# Reading a minibinder's interface with a Caenorhabditis SUMO-like protein

The starting design is an 80-residue minibinder that lays its fourth strand along a strand of its target, a Rad60/SUMO-like domain-containing protein from Caenorhabditis.

Target sequence: MSKVEVVEEPRKLAVRVIKQNHLEIHYFIKPNTPMRLLKRQFARELAMDINKLCFLFGEHFVAFNDTAEKMGLRNLDVIRVFEIAVEQPGVYGVVQKRRTAE

Starting binder: NKELFAVMNKEDVKLALSLYLEAGSKLEIYIGKNRWVLEPVDGLVRISKYYPPESHSEVGLPIYISYPMTEEEAKEIVKQ

Computed backbone of the complex, before any changes:
């Protein structure tokens, strides 16, 4: 019944966004923040096309409408970012490389 | 260093690294409103740029940006 009396963590989270195990940026988010905001801001920070970036939480692709609540993302959890090849039609993109249900 | 200079102003980085190399130890300084921390970490130099607390809004400016580099890379940047 009675848990820790500071029963709720802060309503806000720091998320560690780490690109290729190197560049690390921390963002402030809320549990219900749409992840499209995080993805867009990170791409903007790097002056990169968001379509050239793949965002992963564990083995799962981070979708535009995901939230920390839905994903189970907690304070200081890591979202890993990788560059992908987005080329001419017929070239496999990040979705195909991560669509397997592992 | 293309990625580094996309996220951090090149002249600020050069200044911060120059001061770090001269100091020879952990350095904490302000350049504009941002607090910068440069520190040795396992044989690397980690440069971090912290944004002021009042800029912390839902996915706006970062809380901070951190980038590790070798001392050789740091010296090379300062030479530019």
């Amino acid at each position: 019944m009675s848990k820790v009396e500071v029963v709720e963590e802060p309503r806000k989270l720091a998320v560690r966004v780490i690109k290729q195990n190197h560049l690390e940026i921390h963002y402030f988010i809320k549990p219900n923040t749409p992840m499209r905001l995080l993805k867009r801001q990170f791409a903007r920070e790097l002056a990169m096309d968001i379509n050239k970036l793949c965002f992963l939480f564990g083995e799962h692709f981070v979708a535009f409408n995901d939230t920390a609540e839905k994903m189970g993302l907690r304070n200081l959890d890591v979202i890993r970012v990788f560059e992908i090849a987005v080329e001419q039609p017929g070239v496999y993109g990040v979705v195909q490389k991560r669509r397997t249900a592992e | 260093n293309k990625e580094l200079f996309a996220v951090m102003n090149k002249e600020d980085v050069k200044l911060a690294l120059s001061l770090y190399l001269e100091a020879g130890s952990k350095l904490e300084i302000y350049i504009g409103k941002n607090r910068w921390v440069l520190e040795p970490v396992d044989g690397l130099v980690r440069i971090s740029k912290y944004y002021p607390p009042e800029s912390h809004s839902e996915v706006g400016l970062p809380i901070y940006i951190s980038y590790p580099m070798t001392e050789e890379e740091a010296k090379e940047i300062v030479k530019q």

The binder's strand 4, from Ile63 to Pro68, makes backbone hydrogen bonds to target His26, Glu24 and His22. In the preceding loop, Glu58 forms a salt bridge with target Lys30, Val59 pairs its backbone with target Phe28, and Pro62 rests on target Ile25, Tyr27 and Glu45. From the binder's first helix, Glu3 forms a salt bridge with target Lys19, while Ala6 and Val7 meet target Leu46.

Every structure and effect on binding here is a computational prediction, not a measurement. Each step makes one substitution in the template, the best design so far.

## Step 1: P68H

In the P68H variant, predicted recognition of the target is poorer than in the template. Binder Pro68, in strand 4, lies against target His22 and makes a backbone hydrogen bond to it. Histidine still bonds through its backbone but gives up the packing. Binder Glu3 gains a hydrogen bond to target His22, while binder Pro62 loses touch with target Glu45. Proline's ring restricts its own backbone, which may help hold this part of the strand in place. Pro68 stays.

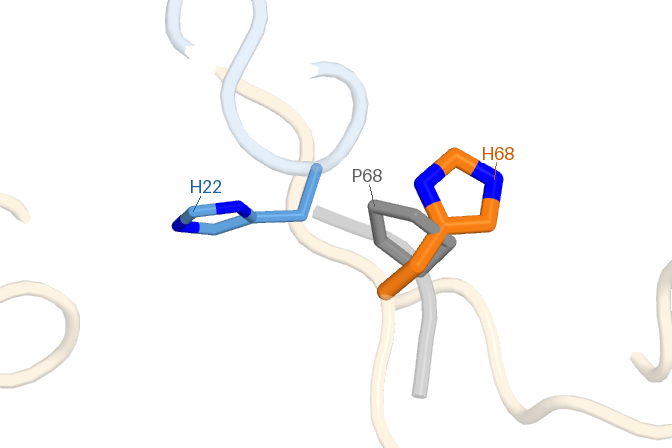
P68H beside target His22, with the old side chain in gray, the new one in orange and the target residue in blue. Throughout, dashed lines are the polar contacts of just the one model drawn; the description keeps to bonds found in a majority of the models.

## Step 2: P68Q

Relative to the template, P68Q makes the modelled interaction weaker. Glutamine, like histidine, bonds to the backbone of target His22 without packing against that residue. Binder Tyr64 gains a hydrogen bond to target Glu24, but binder Pro62 parts from target Glu45, and binder Ile63 from target Ala14. A more flexible residue seems to disturb the fit well along the chain, and the substitution is dropped.

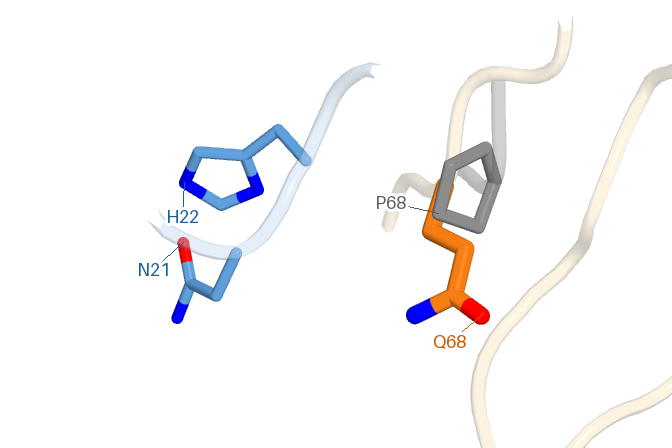
P68Q with target Asn21 and His22.

## Step 3: I29K

In a word, the prediction for I29K is better. The binder's Ile29 sits in strand 1, and neither it nor the lysine makes a lasting contact with the target, so the contacts do not explain the gain. I29K enters the template.

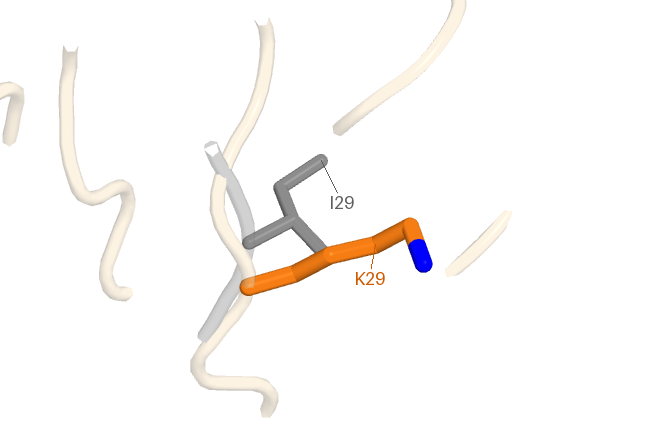
I29K in the binder, with no target residue near enough to be drawn.

## Step 4: E3W

The computed verdict on E3W is that binding worsens greatly. Binder Glu3 lies against target Lys19 and Leu23 and forms a salt bridge with the lysine, although the like-charged target Glu83 is nearby. Tryptophan keeps only the packing against Lys19. Binder Val7 also loses target Leu46, and binder Tyr64 loses a hydrogen bond to target His26. A large neutral ring cannot supply the charge pairing, which is probably the main cost. The template keeps Glu3.

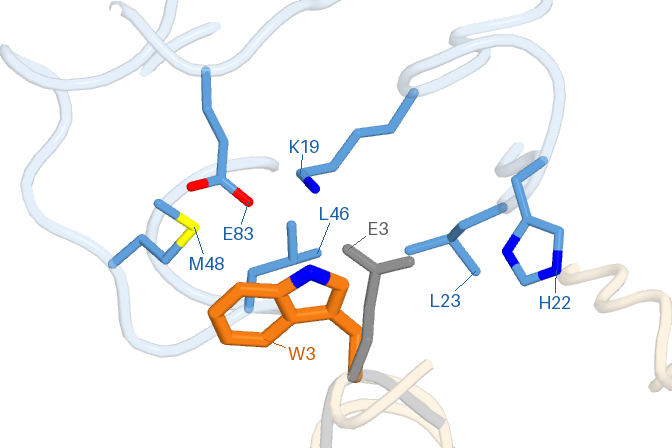
E3W among target Lys19, His22, Leu23, Leu46, Met48 and Glu83.

## Step 5: V7I

Swapped into the template, V7I is predicted to impair binding. Binder Val7 projects from helix 1 toward target Leu23, Glu45 and Leu46, and isoleucine reaches the same residues. The only loss is a hydrogen bond from binder Tyr64 to target His26, so the local contacts explain little. Perhaps valine already fills the space, and an extra carbon nudges the binder. Val7 is retained.

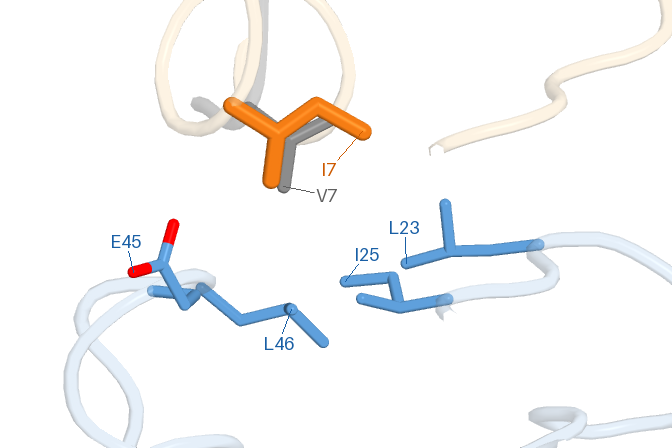
V7I facing target Leu23, Ile25, Glu45 and Leu46.

## Step 6: Y67R

Against this target, Y67R is expected to make a worse binder. Tyr67, in the binder's strand 4, leans on target His22 and Leu23. Arginine preserves both contacts and adds a hydrogen bond to His22. Elsewhere, however, binder Glu3 loses target Leu23, binder Val59 loses target Leu38, and binder Tyr64 loses a hydrogen bond to target His26. A flat ring may seat the strand better than a flexible, charged chain does. Tyr67 remains.

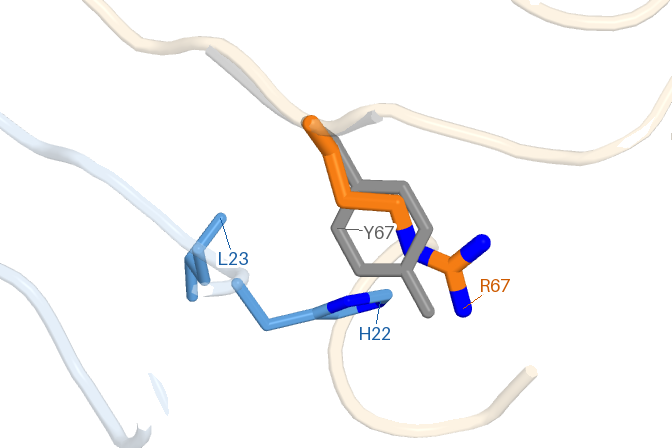
Y67R alongside target His22 and Leu23.

## Step 7: R46K

In the R46K variant, computed recognition of the target is about equal to the template's. Binder Arg46, in strand 3, only grazes target Glu24, and lysine makes no persistent contact. Exchanging one positive side chain for another at the rim of the interface apparently matters little. The substitution is not carried forward.

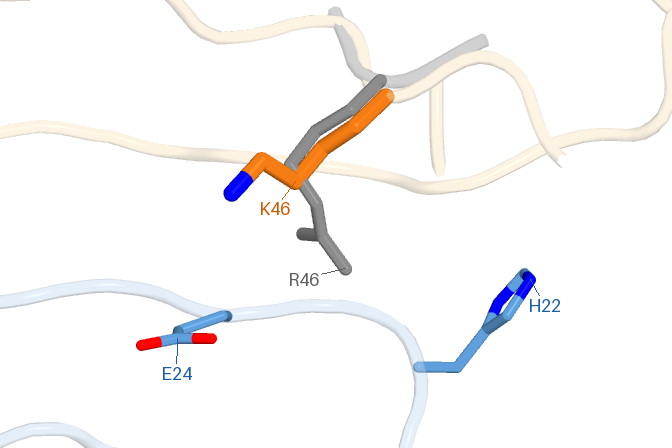
R46K with target His22 and Glu24.

## Step 8: P68A

Compared with the template, P68A weakens the predicted interaction. Where proline offers target His22 both packing and a backbone hydrogen bond, alanine merely brushes it. Binder Val7 also loses target Leu23, and binder Glu58 loses its packing and hydrogen bond with target Thr33. Since a small side chain also fares poorly here, bulk alone is unlikely to explain the histidine and glutamine results. The template is unchanged.

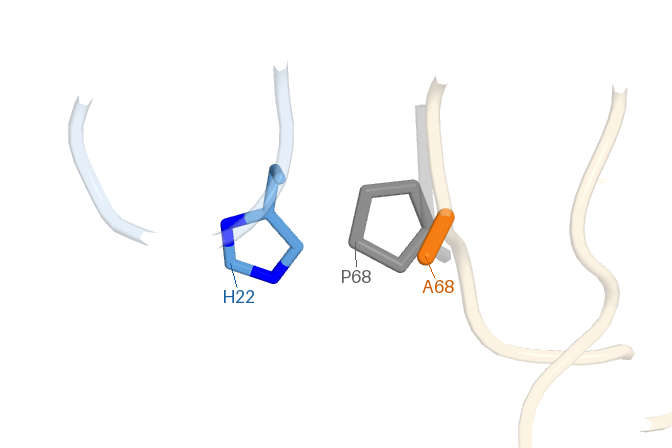
P68A next to target His22.

## Step 9: E58R

Summed up briefly, the prediction for E58R is far worse. Glu58, in the binder's loop, lies against target Lys30 and Thr33, with a salt bridge to the first and a hydrogen bond to the second. The arginine variant cannot be placed reliably on the target, so its contacts are unknown. Repulsion between the new positive charge and target Lys30 is a plausible cause. The substitution is discarded.

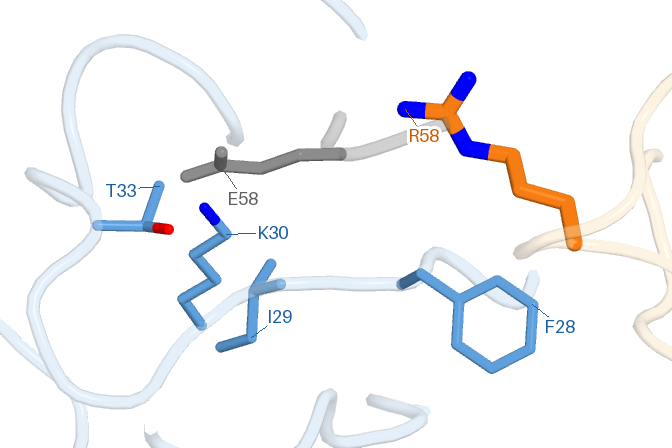
E58R laid onto the earlier design's pose, near target Phe28, Ile29, Lys30 and Thr33.

## Step 10: E58I

For E58I, the verdict is improved binding in the model. Isoleucine gives up the salt bridge to target Lys30 and the contacts with target Thr33, and instead nestles against target Lys12, Phe28, Ile29 and Lys30. Lysines have long hydrocarbon stems, so a patch can carry positive charge and still offer nonpolar surface. The broader packing seems to outweigh the lost bridge, which suggests that arginine's trouble lies more in what it adds than in what it removes. E58I joins I29K in the template.

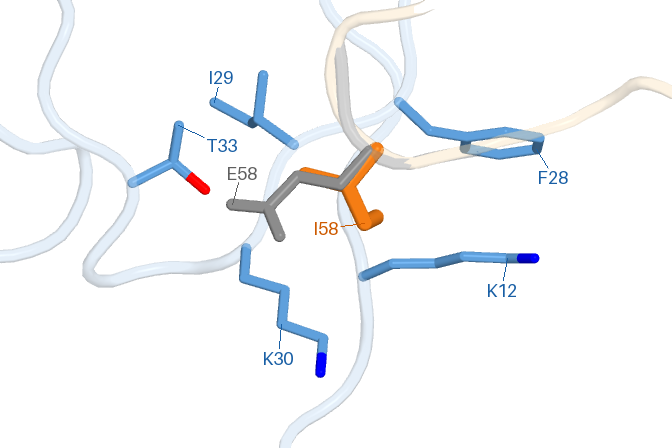
E58I amid target Lys12, Phe28, Ile29, Lys30 and Thr33.

## Step 11: E3K

Introduced into the template, E3K severely impairs predicted binding. The salt bridge to target Lys19 disappears, along with the packing against target Lys19 and Leu23, and the new lysine touches target Met48 instead. Binder Val7 again loses target Leu46. Reversing the charge removes the like-charge pairing with target Glu83, but complementing Lys19 appears to matter much more. Glu3 stays.

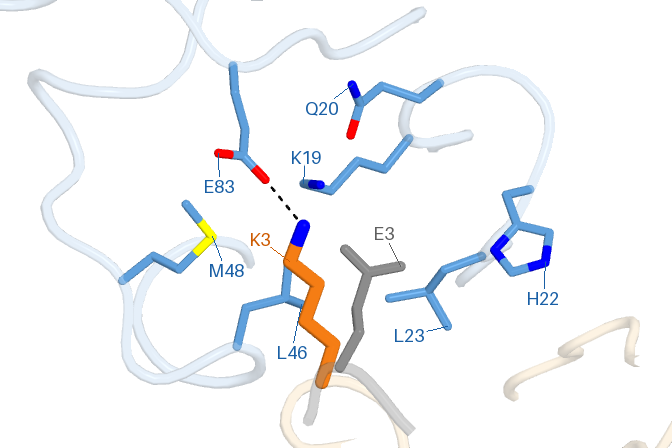
E3K with nearby target residues, including Lys19, Leu23, Met48 and Glu83.

## Step 12: A6Q

A6Q makes for an essentially unchanged binder in the prediction. Ala6, in the binder's helix 1, touches target Leu46, and glutamine extends that contact to target Ala47. There seems to be room for a longer side chain here, but the extra reach brings no clear benefit. The template keeps alanine.

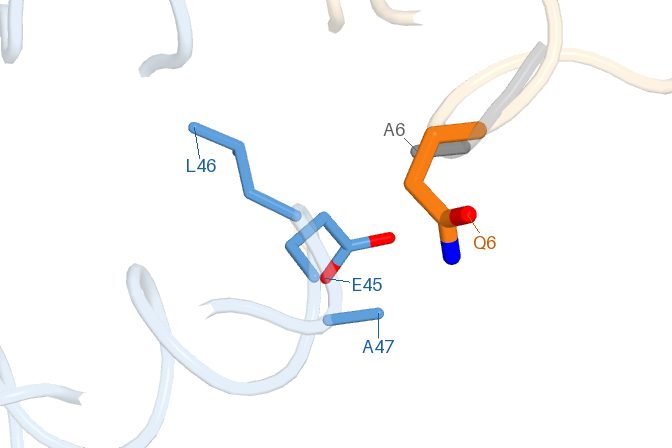
A6Q beside target Glu45, Leu46 and Ala47.

## Step 13: I63V

In the I63V variant, modelled recognition of the target is improved over the template. Binder Ile63, in strand 4, pairs its backbone with target His26 and contacts target Ala14, His26, Tyr27 and Phe28. Valine keeps all of this except Ala14, while binder Val59 loses target Leu38. The contacts alone therefore do not account for the gain. Both residues are branched at the beta carbon and suit a strand, and the smaller may simply fit more comfortably. I63V is carried forward with I29K+E58I.

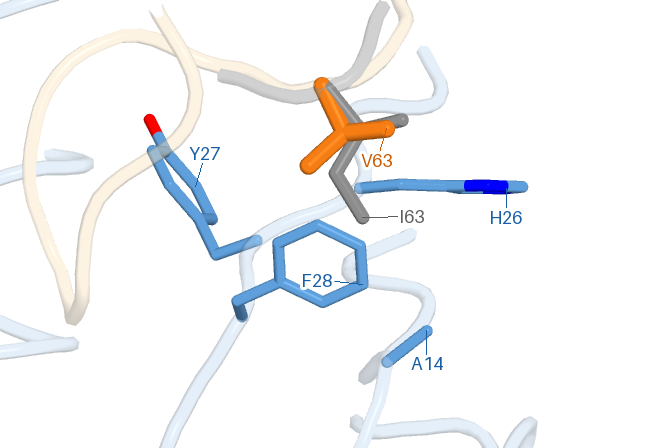
I63V with target Ala14, His26, Tyr27 and Phe28.

## Step 14: P62I

Relative to the template, P62I makes the computed interaction much weaker. Isoleucine meets target Ile25, Tyr27 and Glu45, just as proline does, but contacts change elsewhere in the loop. Binder Leu61 gains a backbone hydrogen bond with target Phe28, while binder Ile58 loses target Lys12, Phe28 and Ile29. Proline probably shapes the loop so that Ile58 can reach its patch. Pro62 is retained.

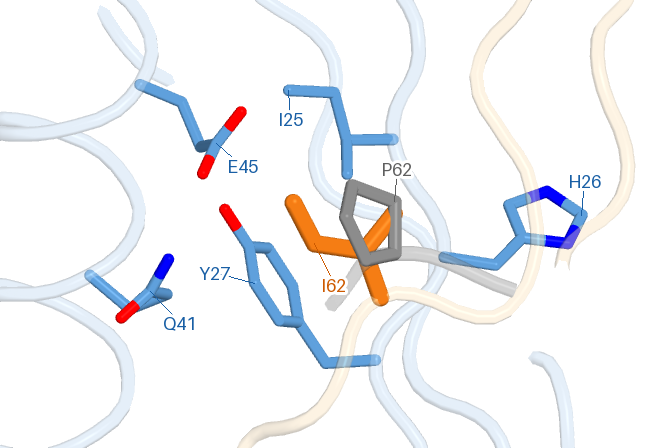
P62I among target Ile25, His26, Tyr27, Gln41 and Glu45.

## Step 15: V7R

Put simply, V7R is predicted to be far worse. Binder Val7 fits against target Leu23, Glu45 and Leu46, whereas the arginine variant yields no trustworthy arrangement of the complex. Although Glu45 might look like a partner for arginine, the leucines make this site largely nonpolar. Together with V7I, the result suggests little room for anything larger than valine, which stays.

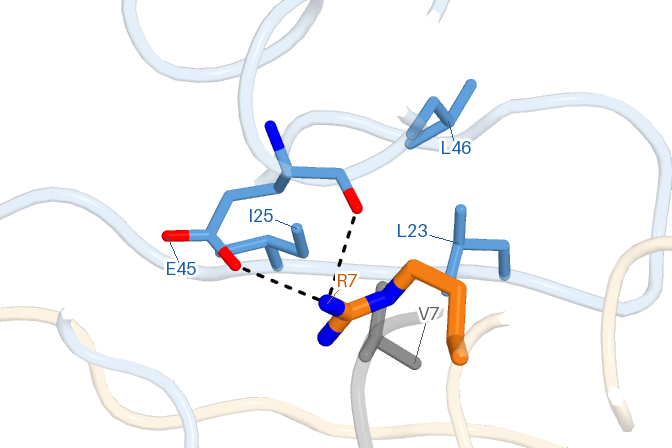
V7R with target Leu23, Ile25, Glu45 and Leu46.

## Step 16: E3D

The verdict on E3D is that predicted binding holds roughly steady. In the current template, binder Glu3 touches target Lys19 and forms a salt bridge with it, close to target Glu83. The shorter aspartate keeps both interactions with Lys19, touches target Leu46 and no longer sits close to Glu83. Set beside tryptophan and lysine, it points to negative charge as the feature that counts. With no clear gain, the template keeps glutamate.

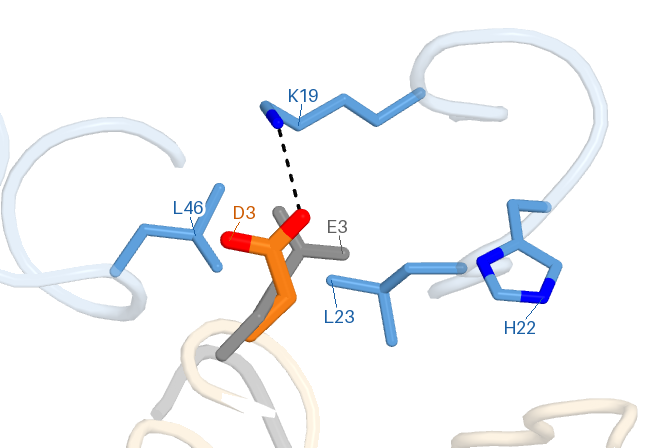
E3D near target Lys19, His22, Leu23 and Leu46.

## Step 17: Y67I

Against the target, Y67I is expected to make a much worse binder. Tyrosine's contacts with target His22 and Leu23 vanish, the binder shifts position, and isoleucine only skims target Gln96. Binder Pro62 loses target Glu45, binder Val63 loses target Tyr27, and binder Glu3 moves away from target Glu83. Arginine can still reach His22 and Leu23 and costs less, so reach may matter here as well as the ring. Tyr67 remains.

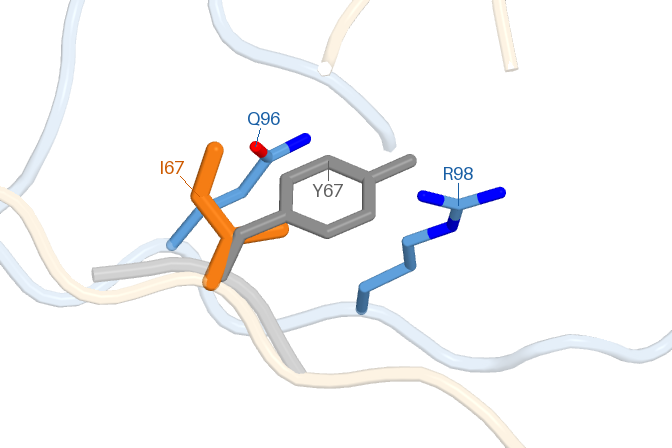
Y67I, with the old binder laid onto the new pose, near target Gln96 and Arg98.

## Step 18: P68Y

In the P68Y variant, predicted recognition falls below the template's. Tyrosine retains both packing and a backbone hydrogen bond with target His22. Binder Glu3 and Tyr64 gain hydrogen bonds to target His22 and Glu24, respectively, and binder Val59 regains target Leu38. Yet binder Val7, Pro62 and Val63 lose target Leu23, Glu45 and Tyr27, respectively. Contact with His22 is evidently not enough, which supports the idea that proline's constrained backbone is what helps. Pro68 stays.

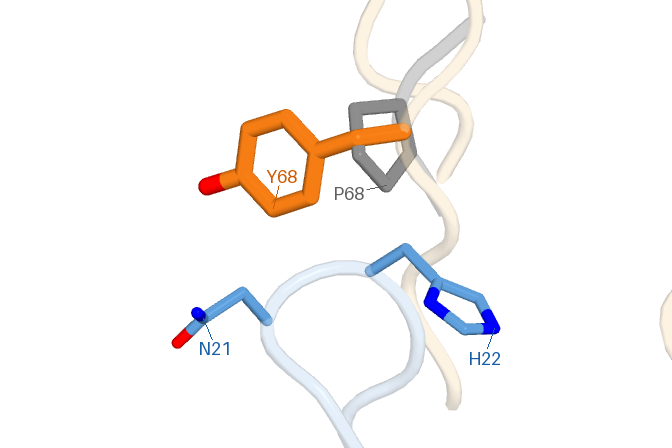
P68Y beside target Asn21 and His22.

## The final design

The best design is I29K+E58I+I63V, which has a confidently modelled interface and is predicted to bind far better than the start.

Final binder: NKELFAVMNKEDVKLALSLYLEAGSKLEKYIGKNRWVLEPVDGLVRISKYYPPESHSIVGLPVYISYPMTEEEAKEIVKQ

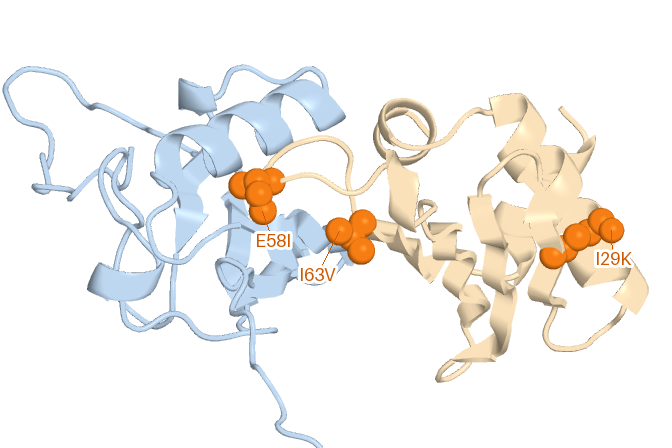
The whole final complex, with the target in pale blue, the binder in pale orange and the side chains of I29K+E58I+I63V as orange spheres.

## What this target wants from a binder

The predictions favor a binder strand that pairs with target Glu24 and His26, with a loop and a helix gripping the surface nearby. On that strand, they prefer valine to isoleucine at 63, tyrosine at 67 against target His22 and Leu23, and proline at 68. In the binder's loop, they favor nonpolar isoleucine at 58 for the patch around target Phe28, and proline at 62. Binder Val59, Tyr64, Ile65 and Ser66 also line the interface, though no alternatives are tested.

On the binder's helix, the predictions call for an acidic residue at 3 to meet target Lys19 and a compact valine at 7, while position 6 accepts alanine or glutamine. Away from the interface, they favor lysine at binder position 29 for reasons the contacts do not reveal.

They weigh most heavily against a positive charge at binder positions 3, 7 or 58, tryptophan at 3, and isoleucine at 62 or 67. They also disfavor every replacement tried for Pro68, even those that add hydrogen bonds elsewhere.